Engineer: Which surface of the target does the binder cover? The target is a TfoX N-terminal domain-containing protein from Alphaproteobacteria, and the design is a 94-residue helical minibinder.

Target: MPVTPEYRAFVEDLVEPLGHVTTRRMFGGLGVFYRGLMFALIVNDVLHFKVDDENRPDFEVQGMEPFSYIRKGKKRGLNSYWTVPVDVLDDEDEFLIWSRKAADVALRADAVKPKRRSRSP

Starting binder: GPYDISEAALQRLEAGLGVRTADSLPYEYAKMFGDDLEPESKRLLAEWDRAFRRYRDAYYNGASEATVRRLKRELARAFYRADQSIAEELKRDQ

Computed backbone of the complex, before any changes:
């Protein structure tokens, strides 16, 4: 599930205007993080954005589907990450809009997590 | 060979593994491969899963800073080993 240096650089250039973005290789793919929260995933040189109910319609209208792959005859996938349309990758202004929405998905998911409790006496 | 991690690399990995990052997709993404992995990668992924759950539970339950730091270090080691093994296995499938 490798990510080529060329594709990594391509995506890094596209996300740069968002600010506060880092990447990390993980489990054969590349995670893309906004302020430490993962909002995108690259597997086999295909970019996927994090999706919730707010941005899912954007993907559905374009006929996109959740991330999936086939290995050893089995189909696997994730419902929370969807393929980014090629037309969006080709339009820097649209890409920024879509990437901001995906970063907002990650921020919303983080905001509903429990806070760390104070240590009990 | 074994997936030894240098102290410097471990420190860098620990610095990047806050609870925000640990609760994000790396967990779901790593677990997705579990059924397809060779025995060594399965074992290392299971070890990572245990380390992840211990760290996450301790953090949210307000364990001492020393306990959370120790568990974070254990998580970083487990993550590195599983990541290396799985990445190498997936490269062989190319």
């Amino acid at each position: 599930m490798p990510v080529t240096p060329e594709y990594r650089a391509f995506v890094e250039d596209l996300v740069e205007p968002l600010g506060h973005v880092t990447t990390r290789r993980m489990f054969g793919g590349l995670g893309v993080f906004y302020r430490g929260l993962m909002f995108a995933l690259i597997v086999n040189d295909v970019l996927h954005f994090k999706v919730d109910d707010e941005n899912r319609p954007d993907f559905e209208v374009q006929g996109m589907e959740p991330f999936s792959y086939i290995r050893k005859g089995k189909k696997r996938g994730l419902n929370s990450y969807w393929t980014v349309p090629v037309d969006v990758l080709d339009d820097e202004d649209e890409f920024l809009i879509w990437s901001r929405k995906a970063a907002d998905v990650a921020l919303r998911a983080d905001a509903v997590k429990p806070k760390r409790r104070s240590r009990s006496p | 060979g074994p997936y030894d991690i240098s102290e410097a690399a471990l420190q860098r990995l620990e610095a990047g593994l806050g609870v925000r990052t640990a609760d994000s997709l790396p967990y779901e993404y790593a677990k997705m491969f579990g059924d397809d992995l060779e025995p060594e990668s399965k074992r290392l992924l299971a070890e990572w899963d245990r380390a992840f759950r211990r760290y996450r539970d301790a953090y949210y339950n307000g364990a001492s800073e020393a306990t959370v730091r120790r568990l974070k270090r254990e998580l970083a080691r487990a993550f590195y080993r599983a990541d290396q093994s799985i990445a190498e296995e997936l490269k062989r499938d190319q």

Analyst: It covers a hydrophobic patch of strands and loops around the target's Met26, Phe27, Met38 and Tyr69, bordered by basic residues such as Arg24 and Arg71. All structures and effects here are computed predictions, not measurements.

Engineer: The first trial is D83F, in helix 4. Is that an upgrade or a downgrade for binding?

Analyst: A large predicted downgrade. The binder's Asp83 rests against target Met26 and Phe27 and hydrogen-bonds to the Phe27 backbone. Phenylalanine cannot make that bond and may be too bulky, but the variant's placement is too uncertain to tell. The starting design remains the parent, the best so far.

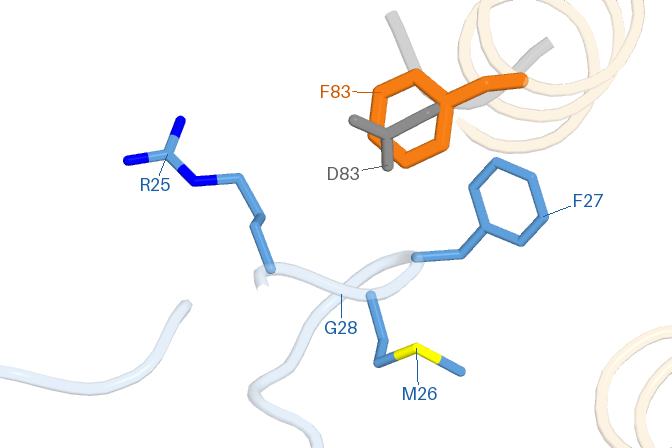
D83F near target Met26 and Phe27, with the old side chain gray, the new one orange and target residues blue. Here and below, any dashes link polar atoms that lie close in one sampled model; the text counts only contacts that most of the models share.

Engineer: Is R20H, in helix 2, favourable or unfavourable for binding?

Analyst: Neither; it is predicted to be neutral, so the parent stays. The binder's Arg20 lies against target Leu37 and forms a salt bridge with Asp110, whereas histidine only grazes target Gly36 and Leu37. That bridge seems dispensable in this parent.

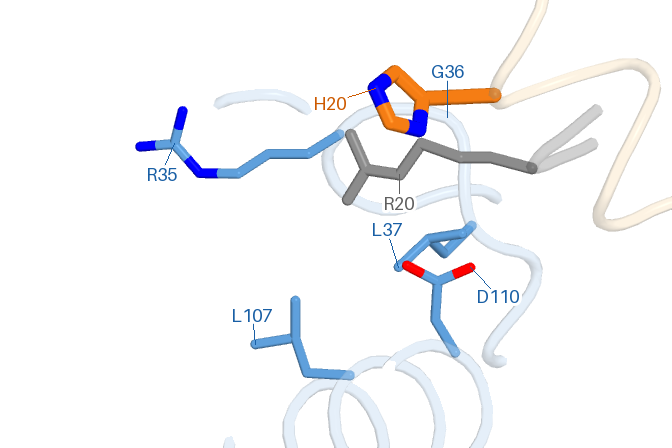
R20H with target Gly36, Leu37 and Asp110.

Engineer: In which direction do P26L and M32L, both in helix 2, push binding?

Analyst: Upward, in the prediction, and this becomes the parent. The binder's Pro26 touched target Met26 and Met38, while Leu26 has no lasting contact. Binder Leu32 keeps methionine's contacts with target Phe67 and Leu78, loses Tyr69, Arg76 and Gly77, and adds Phe27.

The binder also shifts: its Leu25 gains target Arg24, Met26 and Phe33, and its Tyr29 leaves target Leu41, Val43 and Leu78. Removing a proline may let the helix settle better, though this trial alone cannot credit either mutation.

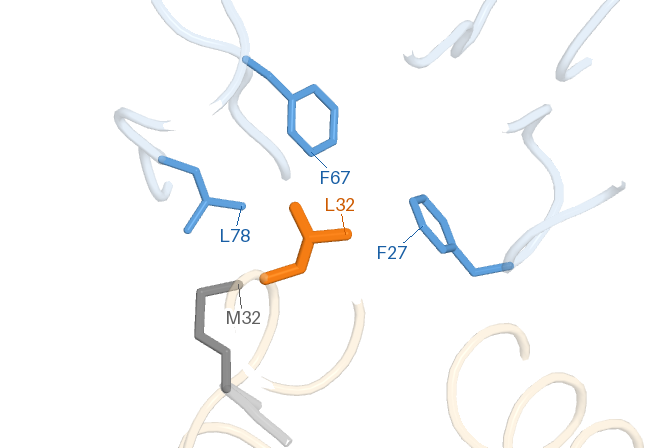
M32L with target Phe27, Phe67 and Leu78, the old binder laid onto the new pose.

Engineer: With R56E and D57N in helix 3, is the binder stronger or weaker than the parent?

Analyst: It is modelled as about on par, and neither mutation is kept. The binder's Arg56 touches target Arg117 and sits near the like charge of Arg116. Glutamate holds no contact, nor does either residue at binder position 57. Reduced repulsion may offset the lost packing.

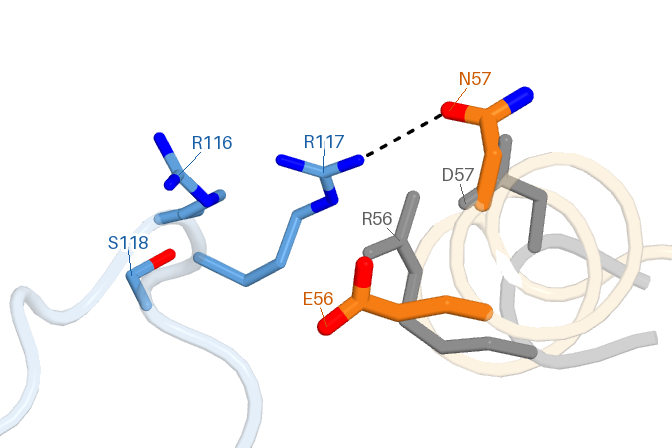
R56E and D57N with target Arg116 and Arg117.

Engineer: If L32M went into the binder, would the complex be more or less stable?

Analyst: More stable, by prediction, making this the new parent. The restored methionine keeps leucine's contacts with target Phe27 and Leu78, gives up Phe67 and adds a backbone hydrogen bond to Tyr69, although binder Asp36 loses its salt bridge to target Arg71. A flexible, unbranched chain probably fits better here. Only P26L now differs from the start, so it accounts for the gain so far.

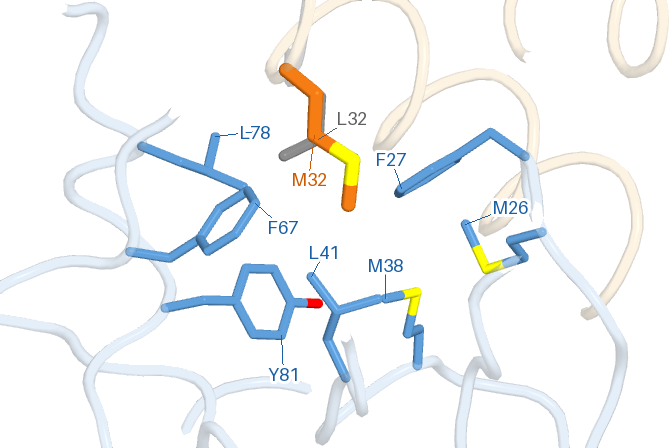
L32M among target Phe27, Phe67, Leu78 and Tyr81.

Engineer: Is E38Y, in the loop after helix 2, an upgrade or a downgrade?

Analyst: A sideways move in predicted binding, and it is not kept. The binder's Glu38 brushes target Arg71 and Lys72, while tyrosine lies against Lys72. Binder Asp23 and Asp49 also gain salt bridges to target Arg116, without evident benefit.

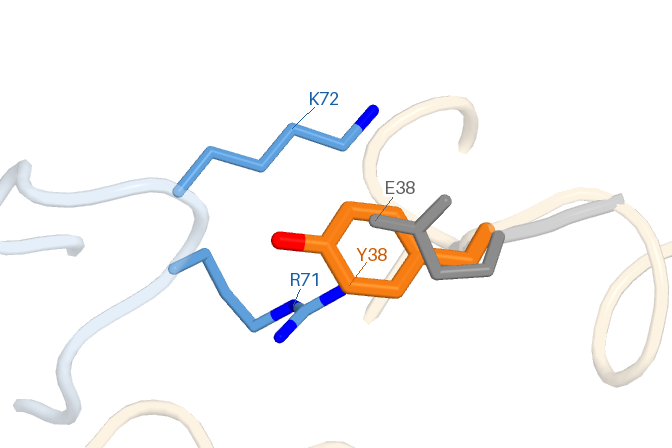
E38Y beside target Arg71 and Lys72.

Engineer: Are R20W and T21Y together, in helix 2, favourable or unfavourable?

Analyst: Strongly unfavourable for predicted binding, so the parent stands. Tryptophan touches target Arg35 and Leu37 but loses arginine's salt bridge to Asp110 and hydrogen bond to the Arg35 backbone. Tyrosine keeps threonine's contact with target Phe33, reaches Gly36 and hydrogen-bonds to Arg24, while binder Leu13 and Leu17 lose their hold on that arginine. The large rings may disrupt this edge, but their effects cannot be separated.

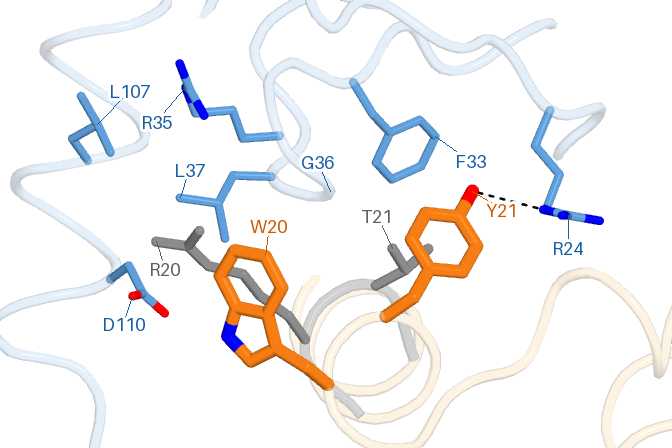
R20W and T21Y with target Arg24, Phe33, Arg35, Leu37 and Asp110.

Engineer: Which way does M32E push binding?

Analyst: Sharply downward, as computed, and it is dropped. Glutamate still touches target Leu78 and makes hydrogen bonds with Tyr69 and Arg76, but methionine's contact with target Phe27 goes. Binder Leu13, Leu17 and Leu25 also let go of target Arg24. The likely cost is putting a charge into a hydrophobic site.

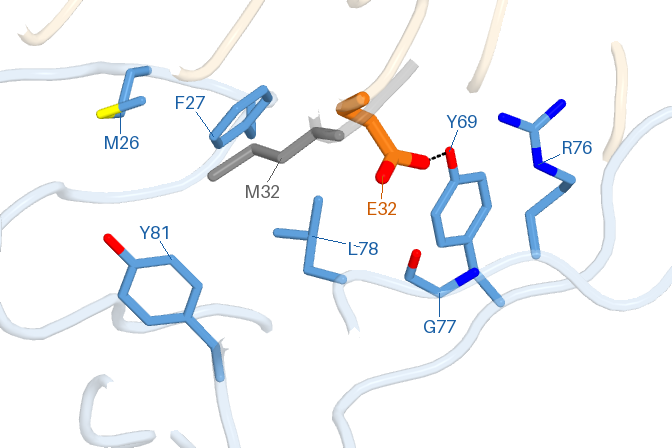
M32E with target Phe27, Tyr69, Arg76 and Leu78.

Engineer: Does F79Y, in helix 4, make a stronger or weaker binder than the parent?

Analyst: A stronger one, by prediction, and it becomes the parent. The binder's Phe79 leaned on target Arg24; Tyr79 instead hydrogen-bonds to the backbone of target Arg25. Binder Met32 also gains target Met26, while binder Leu25 leaves target Arg24. The added hydroxyl plausibly anchors helix 4 to the target strand.

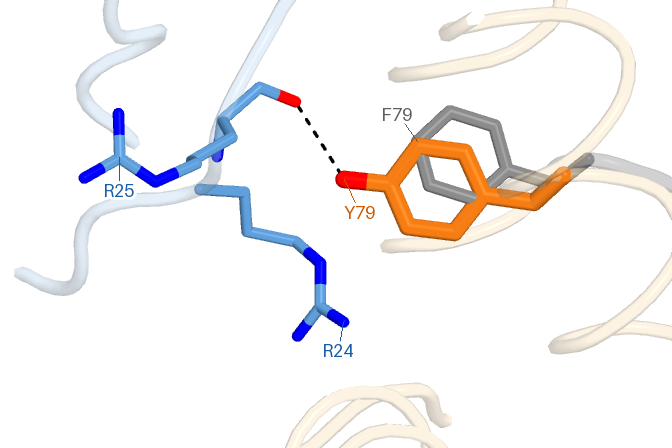
F79Y beside target Arg24 and Arg25.

Engineer: Would E89D, further along helix 4, leave the complex more or less stable?

Analyst: About equally stable in the model, so the binder keeps Glu89. Glutamate lies against target Arg71 and forms a salt bridge that the shorter aspartate does not maintain. Binder Asp93 also pairs with that arginine in the parent, which may make the loss tolerable.

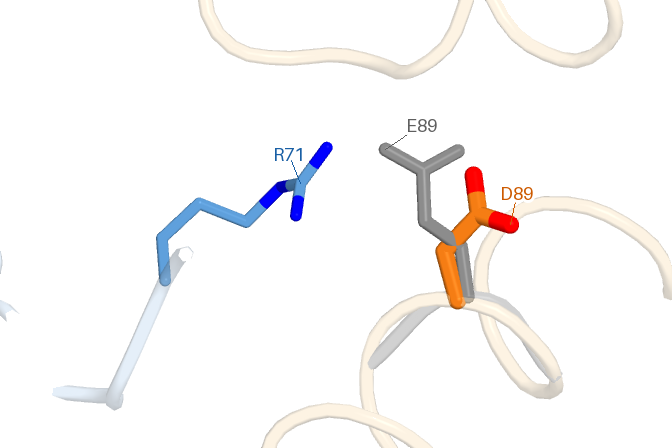
E89D with target Arg71.

Engineer: Is Y29Q, in helix 2, an upgrade or a downgrade?

Analyst: A large downgrade in expected binding, and it is rejected. The binder's Tyr29 sits against target Met26 and Phe27 and hydrogen-bonds to the Phe27 backbone. Glutamine retains only the packing against Phe27, and binder Met32 loses both target residues. Binder Trp48 and Asp83 gain packing with target Phe27, but apparently cannot replace the ring and its hydroxyl.

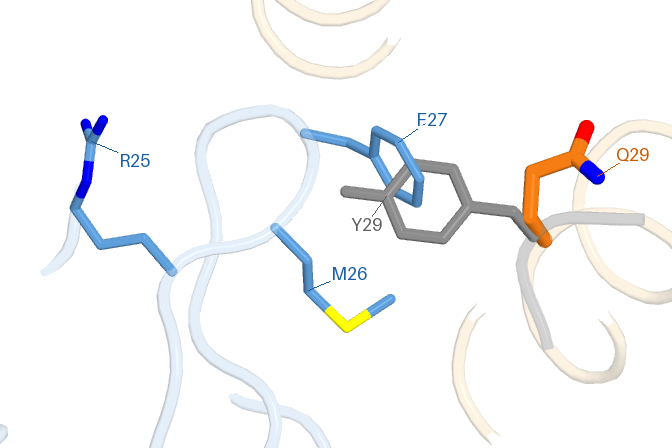
Y29Q with target Arg25, Met26 and Phe27.

Engineer: Is A15K, in the loop after helix 1, favourable or unfavourable?

Analyst: It looks neutral in the prediction, and the parent is unchanged. Alanine and lysine both make a backbone hydrogen bond to target Arg24, which probably explains why the side chain matters little.

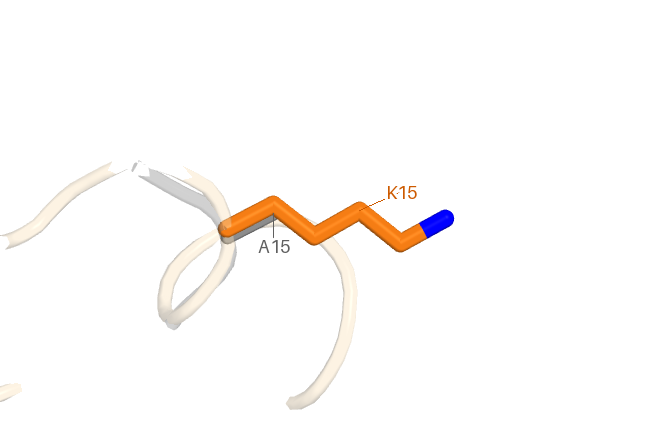
A15K, with no target residue close enough to be drawn.

Engineer: In which direction does Y79V push binding?

Analyst: Downward, as modelled, so the binder keeps Tyr79. Valine loses the hydrogen bond to the target's Arg25 backbone and finds no lasting contact, and binder Ala15 loses its bond to target Arg24. Both valine and phenylalanine trail tyrosine, suggesting that this position benefits from a hydroxyl with enough reach.

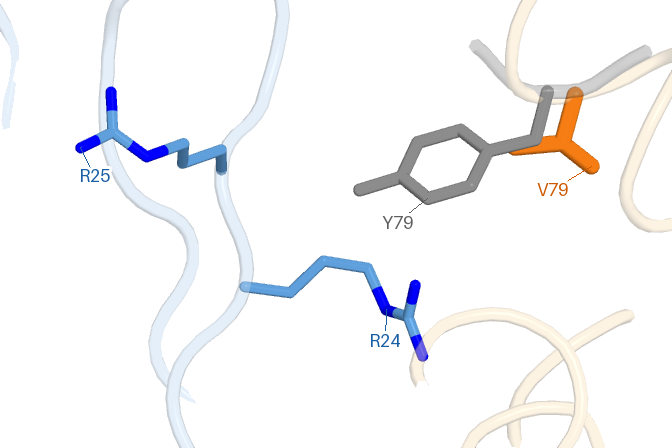
Y79V beside target Arg24 and Arg25.

Engineer: Is Y29Q with K31A, both in helix 2, stronger or weaker than the parent?

Analyst: Far weaker, by prediction, and neither is kept. The binder's Lys31 has no regular partner, and alanine merely skims target Leu78. Glutamine again loses target Met26 and the bond to the Phe27 backbone. Since Y29Q alone is similarly costly, it is the likely cause.

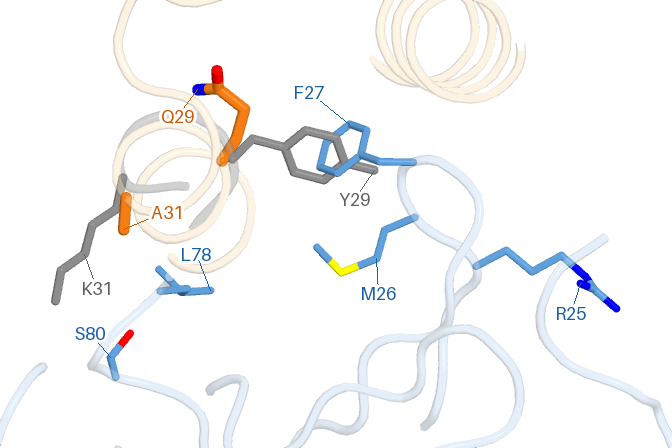
Y29Q and K31A with target Met26, Phe27 and Leu78.

Engineer: With L25M and Y29Q in that helix, would the complex be more or less stable?

Analyst: Much less stable, as computed, so the parent stays. Methionine keeps leucine's contacts with target Met26 and Phe33 and adds Arg24. Binder Gln29 still only touches target Phe27, and the extra packing nearby does not appear to make up for the missing tyrosine.

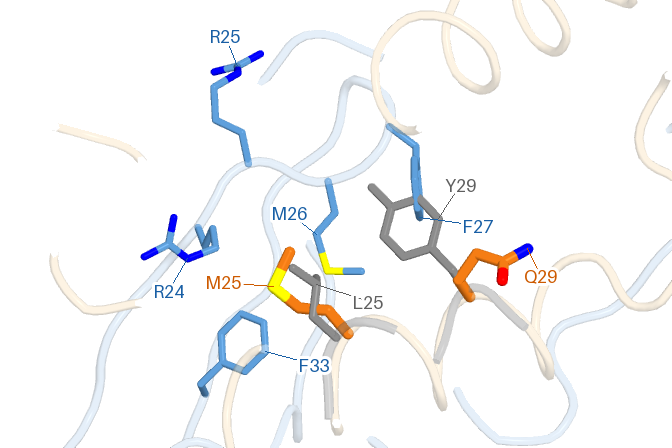
L25M and Y29Q with target Arg24, Met26, Phe27 and Phe33.

Engineer: Is A15K with Y29Q an upgrade or a downgrade?

Analyst: A predicted downgrade, and it is not adopted. Binder Lys15 preserves the backbone bond to target Arg24, while binder Gln29 again lacks tyrosine's hydrogen bond and contact with target Met26. The drop is milder than with Y29Q alone, which the contacts do not clearly explain.

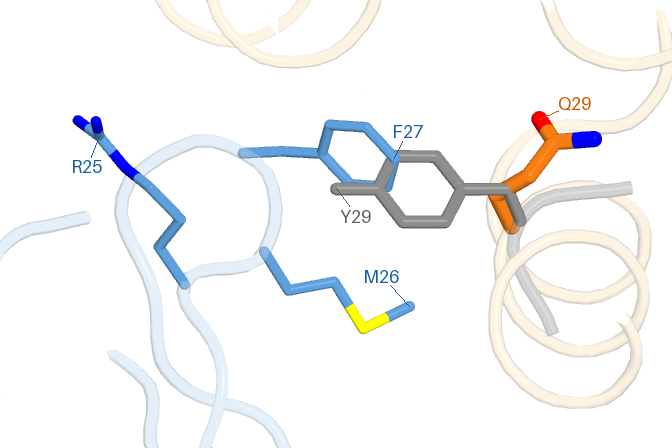
Y29Q near target Arg25, Met26 and Phe27.

Engineer: Which design comes out best overall?

Analyst: The one carrying P26L and F79Y. It is predicted to bind far better than the start, with a confidently modelled interface.

Final binder: GPYDISEAALQRLEAGLGVRTADSLLYEYAKMFGDDLEPESKRLLAEWDRAFRRYRDAYYNGASEATVRRLKRELARAYYRADQSIAEELKRDQ

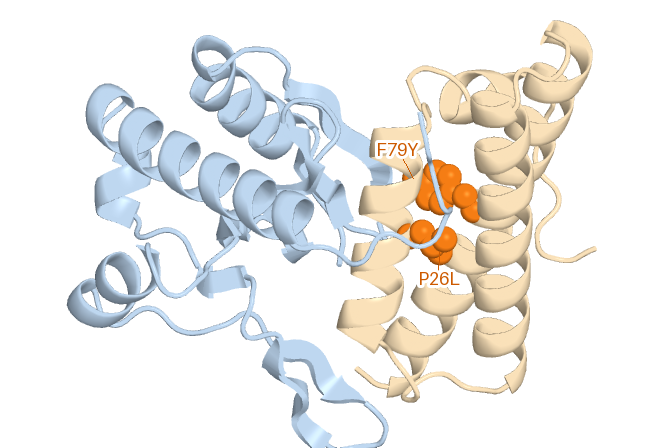
The final complex, with the target pale blue, the binder pale orange and the side chains changed by P26L and F79Y as orange spheres.

Engineer: What does this target want from a binder?

Analyst: The predictions favour hydrophobic packing around target Met26 and Phe27, secured by hydrogen bonds to the target backbone. On the binder, that means tyrosines at 29 and 79, aspartate at 83 and a flexible, nonpolar methionine at 32. Leucine is preferred to proline at binder position 26, probably for the shape of the helix.

The rim is more tolerant: the single mutations at binder positions 15, 20, 38 and 89 change little. The predictions argue against a negative charge at 32, phenylalanine at 83, glutamine at 29, valine at 79, and large aromatic rings at 20 and 21 together.